User: What is the target?

Model: It is an intracellular proteinase inhibitor BsuPI domain-containing protein from a Gemmatimonadota bacterium, possibly just one domain of it.

User: The target sequence is: MAVLSLLGFLAACAAAANGANPHSAAREGLVPSLQVNTSGNTVHFTLQISNTGSTPVPLEFTSGQSFDFAVLQAGREVWRWSADQMFTQALRSETLAPGATRSYEATWSPPAGMRGELTASGVLAASNRRVEQRAIFRLP

The starting binder is a nanobody, numbered sequentially along its chain: QVQLVESGGGLVQPGGRLRLSCAASGFTFSRFIMQWYRQSPGTERELVAAITASGRKTDYGDSVKGRFTISRDNAKTTVYLEMNSLKPEDTATYYCSALRLVDEYWGRGTQVTVSS

Backbone model:
Amino acid sequence: MAVLSLLGFLAACAAAANGANPHSAAREGLVPSLQVNTSGNTVHFTLQISNTGSTPVPLEFTSGQSFDFAVLQAGREVWRWSADQMFTQALRSETLAPGATRSYEATWSPPAGMRGELTASGVLAASNRRVEQRAIFRLP
Amino acid sequence: QVQLVESGGGLVQPGGRLRLSCAASGFTFSRFIMQWYRQSPGTERELVAAITASGRKTDYGDSVKGRFTISRDNAKTTVYLEMNSLKPEDTATYYCSALRLVDEYWGRGTQVTVSS
């Protein structure tokens, strides 16, 4: 749970590196949110990263990959968005201004017959600020 | 310990063929994009070919399209570059590279020389 913040659990870790402190992510300034929506045979993932602090947050990337998504079932990875992606090997810097939100999206068409409880994972792939958020969802 | 070890380079005449191999160890090979780059003295390193972690998509530099083919064997943790119709301008050191999220690994390179 290092840099992970859950909705309703918000927002605390830095010098002391605690997972349960409610103010850790607020001092770090980044609050992740992962939404999972199903529509027909398609699952939509939205990872939002919000800077709720008062100072700009630098984000450093070592490639063209800014994010990733994965789906696990019973602890086993059954899909990963980046498995079919290509990225440049280029250093980039971006800044997330106070109060700003960055959104990343992907879609997944599950194999026929896949049902039940699944875990989604969304990752901000910044080398200086890696953040992961998880969400449980179901395929009916 | 991560290792990428290229092999299969050498001296070949124009119009010839070579197959480069890059044996990987020390990381979960099947989760990495694999790439071949090349560099001649006095030039910038350039992308030659890339293959997705799944192996389903490939991409090539403009100067090698139709002549070179990248492939991977996840069971042998090896990526290949099949080079056909070689030209003197293909002379370079060829490097294998692996990329996933923030992780980037490079081999030491293998020399390809195309000369009569």

Where is the site?

Model: It centers on the target's short S82–D84 helix and the Q85–Q89 loop after it. It also takes in loops around T62–Q65 and A125–S127, and strand residues D68, E77, R80 and V123. All structures and binding effects here come from computation, and none is measured in a laboratory.

User: The starting nanobody has no reliable modelled position on the target, so its residues have no known partners. In its CDR2 loop, would T52G tighten or loosen the predicted grip?

Model: Loosen it. The mutant's position is also uncertain. Glycine removes the side chain and frees the backbone, which may leave the loop too flexible.

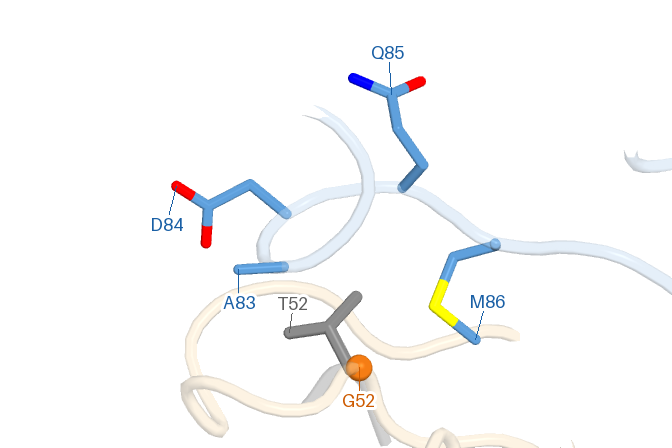
T52G near the target's A83, D84, Q85 and M86, with the old side chain gray, the new one orange and target residues blue. The close-ups each come from a single predicted structure, whose polar contacts are dashed; only those that persist from model to model count as bonds in the text.

User: Is A50W+T52I+E104S, which changes CDR2 and CDR3, predicted to be a poorer binder than the start?

Model: Yes, a poorer binder, with no dependable contacts to explain it. CDR2 gains hydrophobic bulk while CDR3 loses a negative charge, and either could matter.

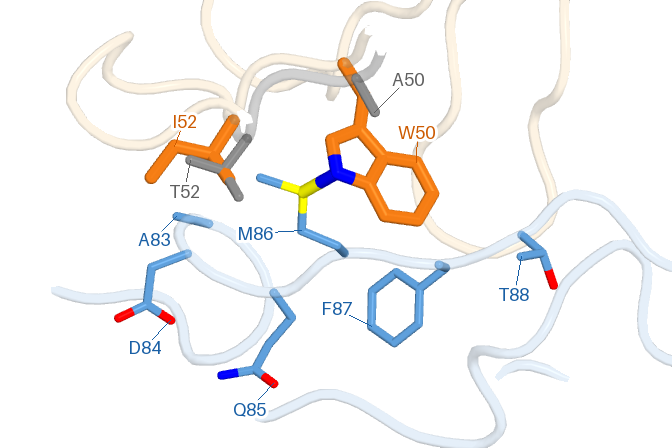
T52I and A50W beside the target's A83 through T88.

User: Is S54V, in CDR2, expected to bind the target worse?

Model: Yes, worse. Its placement remains unclear, though valine lacks serine's hydrogen-bonding hydroxyl, which is one possible cause.

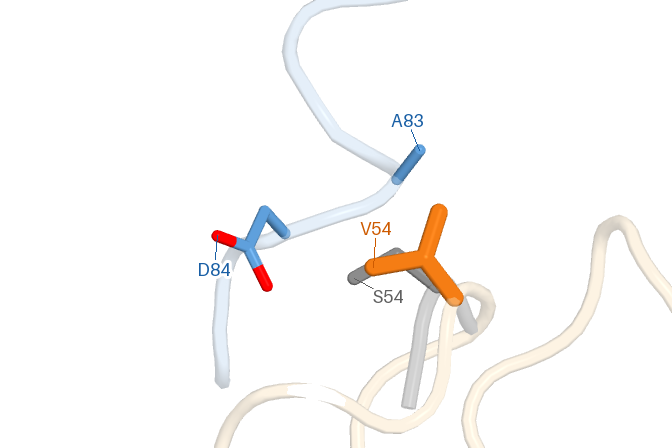
S54V with the target's A83 and D84.

User: Suppose someone swaps in T52S+R56P in CDR2, plus L101Y in CDR3. Would that be an upgrade for binding?

Model: No, a predicted downgrade, and the nanobody still has no settled position. Proline removes a positive charge and constrains the backbone, but its effect cannot be separated from the other mutations.

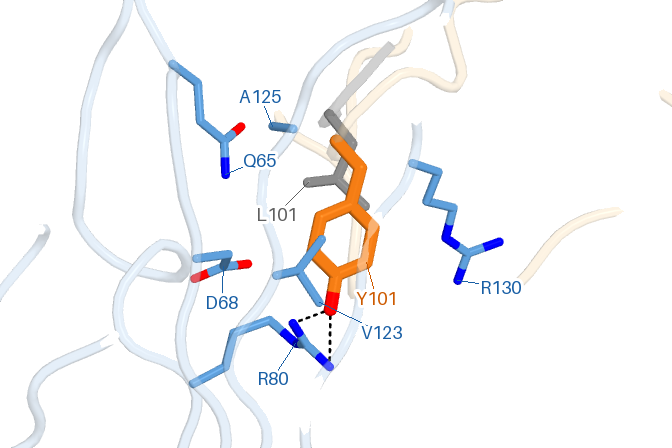
L101Y among the target's Q65, D68, R80, V123, A125 and R130.

User: What happens to binding if we go with T58V+D59E at the end of CDR2 and V102P in CDR3?

Model: Predicted binding gets weaker. The first two are modest changes, while proline might reshape CDR3. Without a trustworthy model of the complex, the cause stays open.

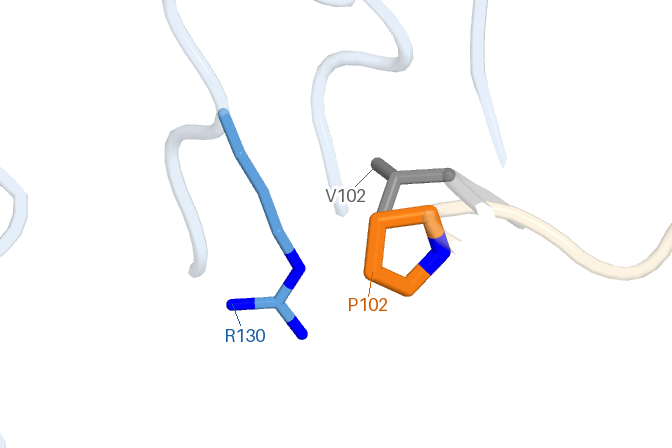
V102P near the target's R130, with the old binder laid onto the new pose.

User: Would R56G alone, in CDR2, tighten or loosen the grip?

Model: Loosen it, by prediction. No contacts can be assigned, but the loop loses a long, positively charged side chain that may be useful.

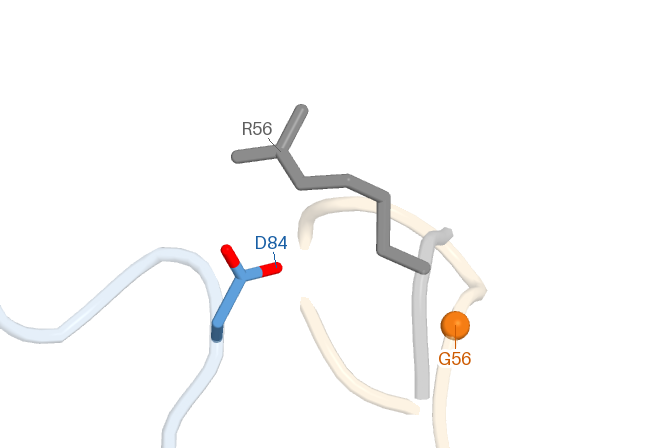
R56G and the target's D84.

User: Is T52H+A53L+S97T, with larger side chains in CDR2 and at the base of CDR3, a poorer binder than the start?

Model: Yes, a poorer one in the predictions. Crowding is conceivable, though the fit is too uncertain to show it.

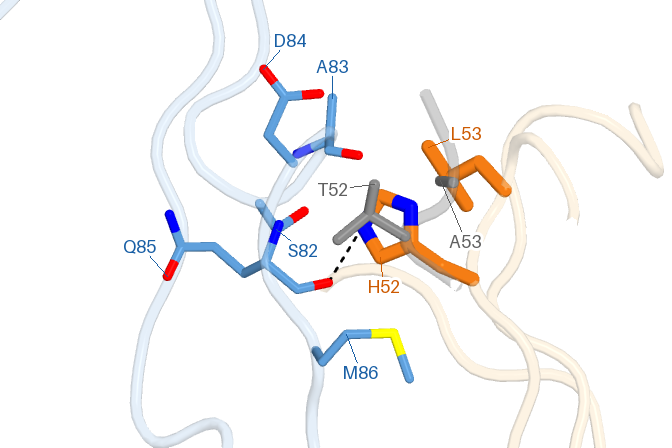
T52H and A53L alongside the target's S82 through M86.

User: I33V+A50V+V102L resizes a hydrophobic residue in each CDR. Is it going to bind worse?

Model: Yes, it is expected to bind worse. These swaps add no polar groups, and no convincing arrangement on the target emerges to explain the loss.

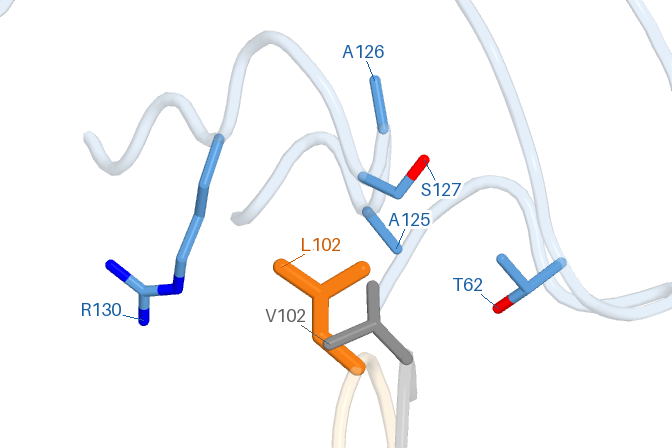
V102L near the target's T62, A125, A126, S127 and R130.

User: Suppose we put R56L into CDR2. Would that be an upgrade?

Model: No, a computed downgrade, again without a clear placement. Glycine, leucine and, in combination, proline all appear at position 56 in poorer mutants, suggesting that arginine's charge or reach matters. The start remains the best design so far.

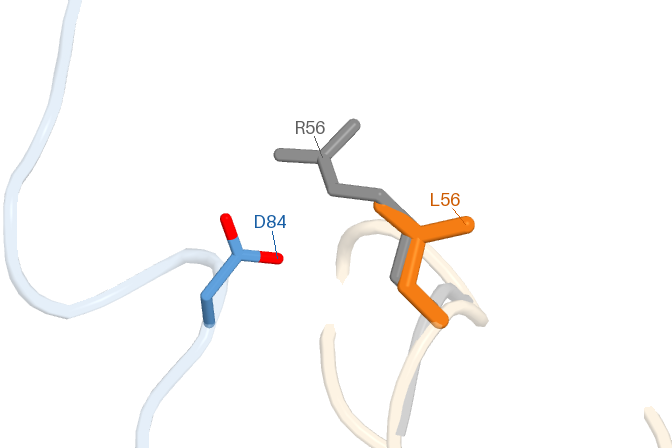
R56L beside the target's D84.

User: In CDR1, I33 has no established partner either. What happens to binding with I33Q?

Model: Predicted binding improves greatly, and this becomes the best design so far. The nanobody now takes a well-defined position, with Q33 lying against the target's M86 and F87 and hydrogen bonding to the F87 backbone. Glutamine probably suits this spot because its stem can rest on hydrophobic residues while its amide pairs with the backbone, which neither isoleucine nor valine can do with its side chain.

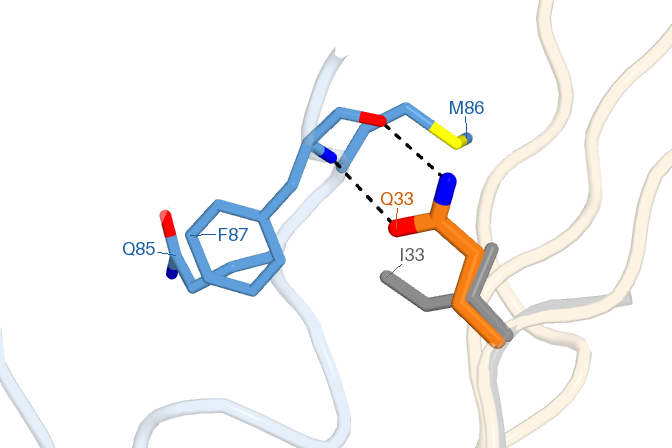
I33Q with the target's Q85, M86 and F87.

User: In that design, the binder's A53 and S54 both nestle against the target's A83 and hydrogen bond to its backbone. S54 also bonds to the target's D84, and the binder's E104 touches and bonds to the target's Q89. Would A53F+S54L+E104H tighten or loosen the grip?

Model: Loosen it, the predictions say. F53 spreads over the target's R80, S82 and A83, L54 still touches A83, and H104 keeps a bond to Q89. The binder's K57 also meets the target's D84. However, positions 53 and 54 lose their hydrogen bonds to the helix. Added hydrophobic contact apparently fails to replace them, although no single mutation can be blamed.

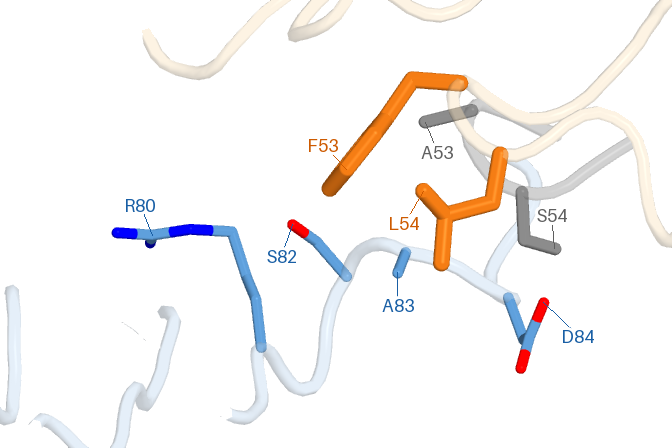
A53F and S54L against the target's R80, S82, A83 and D84.

User: The binder's I51 only grazes the target's M86, its L101 backbone bonds to the target's Q65, and its E104 holds Q89. Is I51L+L101T+E104T a poorer binder than the best design so far?

Model: No, it is predicted to be about equivalent, so I33Q alone stays. L51 remains peripheral. T101 keeps the Q65 bond, which uses the binder's backbone, and adds contact with the target's A125. T104 loses the Q89 bond and merely brushes the target's T62 and Q89. The gain and loss may cancel.

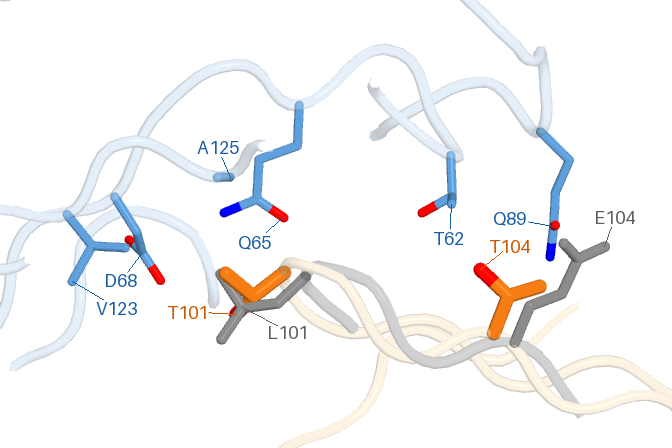
L101T and E104T near the target's T62, Q65, D68, Q89, V123 and A125.

User: The binder's Q33 sits on the target's M86 and F87, its L99 on S63 and F87, and its V102 on S127. Is Q33E+L99F+V102I going to bind worse?

Model: Yes, far worse by prediction. E33 retains M86 and the F87 backbone bond but no longer packs against F87. F99 leaves S63 and F87 for the target's Q89, while I102 stays on S127. Elsewhere, the binder's D59 reaches M86 and its E104 loses packing with Q89. Weakened contact around the target's F87 is a plausible cause, as is placing a charge beside hydrophobic residues.

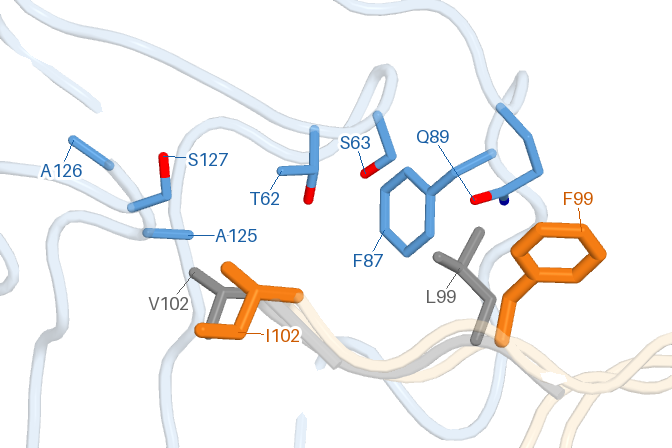
V102I and L99F with the target's T62, S63, F87, Q89 and A125 through S127.

User: The binder's T52 rests on the target's D84, Q85 and M86, its T58 skims M86, and its E104 bonds to Q89. Suppose someone swaps in T52S+T58I+E104W. Would that be an upgrade?

Model: Yes, a predicted upgrade, and these join I33Q in the best design so far. W104 covers the target's T88 and Q89 and hydrogen bonds to T62, including its backbone. S52 makes only light contact with the target's A83, Q85 and M86, and I58 still skims M86.

The binder's K57 gains contact with M86, and its L101 with V123 and A125. In exchange, its S54 stops packing on A83, L99 leaves S63, and L101 loses the Q65 bond. Tryptophan's broad ring and hydrogen-bond donor may help, but the result belongs to all three mutations together.

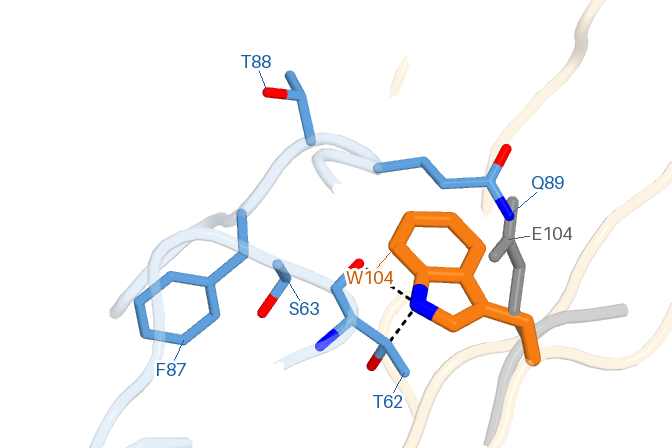
E104W among the target's T62, S63, F87, T88 and Q89.

User: Now the binder's S52 lightly touches the target's A83, Q85 and M86, its R100 lies near the target's likewise positive R80, and its W104 engages T62, T88 and Q89. What happens with S52T+R100Y+W104D?

Model: Predicted binding improves, and all three are kept. T52 regains its contact with the target's D84, Q85 and M86. Y100 lies against the target's R80 and hydrogen bonds to D68. D104 gives up tryptophan's wider contacts but bonds to Q89, as does the binder's framework residue Y37.

Relief of repulsion at position 100 probably helps, though it is not tested alone, and the binder's R31 now presses against R80 despite their like charges. The binder's K57 also loses M86, and its L101 loses the target's R130.

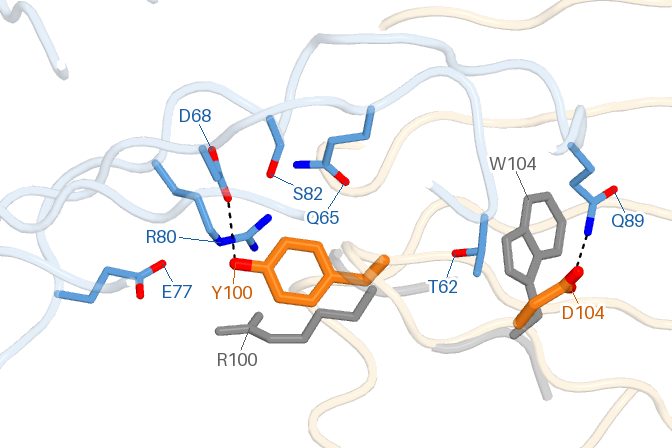
W104D and R100Y with the target's T62, Q65, D68, E77, R80, S82 and Q89.

User: Which design is best overall?

Model: That last mutant, which amounts to I33Q+T58I+R100Y+E104D relative to the start. It has a confidently modelled interface and far better predicted binding. Its sequence is: QVQLVESGGGLVQPGGRLRLSCAASGFTFSRFQMQWYRQSPGTERELVAAITASGRKIDYGDSVKGRFTISRDNAKTTVYLEMNSLKPEDTATYYCSALYLVDDYWGRGTQVTVSS

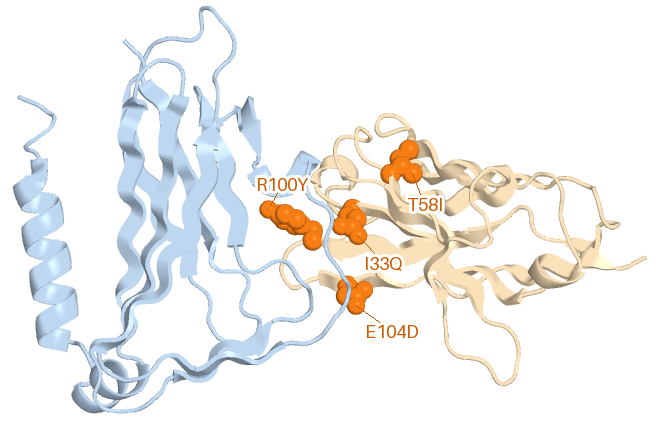
The whole final complex, with the target pale blue, the binder pale orange and side chains that differ from the start as orange spheres.

User: What does this target want from a binder?

Model: Most clearly, the predictions favor glutamine at binder position 33, against the target's M86 and the backbone of F87. In CDR2, they favor small A53 and S54 hydrogen bonding to the target's A83–D84, T52 against D84–M86, and R56 forming a salt bridge with D84.

In CDR3, the best model uses the binder's L99 against the target's F87, and its L101 and V102 against the V123–S127 patch. Tyrosine at 100 suits the target's D68 and R80. The target's Q89 takes hydrogen bonds from the binder's Y37, S97 and D104, though position 104 accepts varied side chains. The binder's R31 adds a salt bridge to the target's E77.

The predictions argue against glycine at 52, hydrophobic residues at 54 and losing arginine at 56. More tentatively, since the evidence comes from combined mutations, they disfavor bulk at 53, a negative charge at 33, phenylalanine at 99 and a positive charge at 100.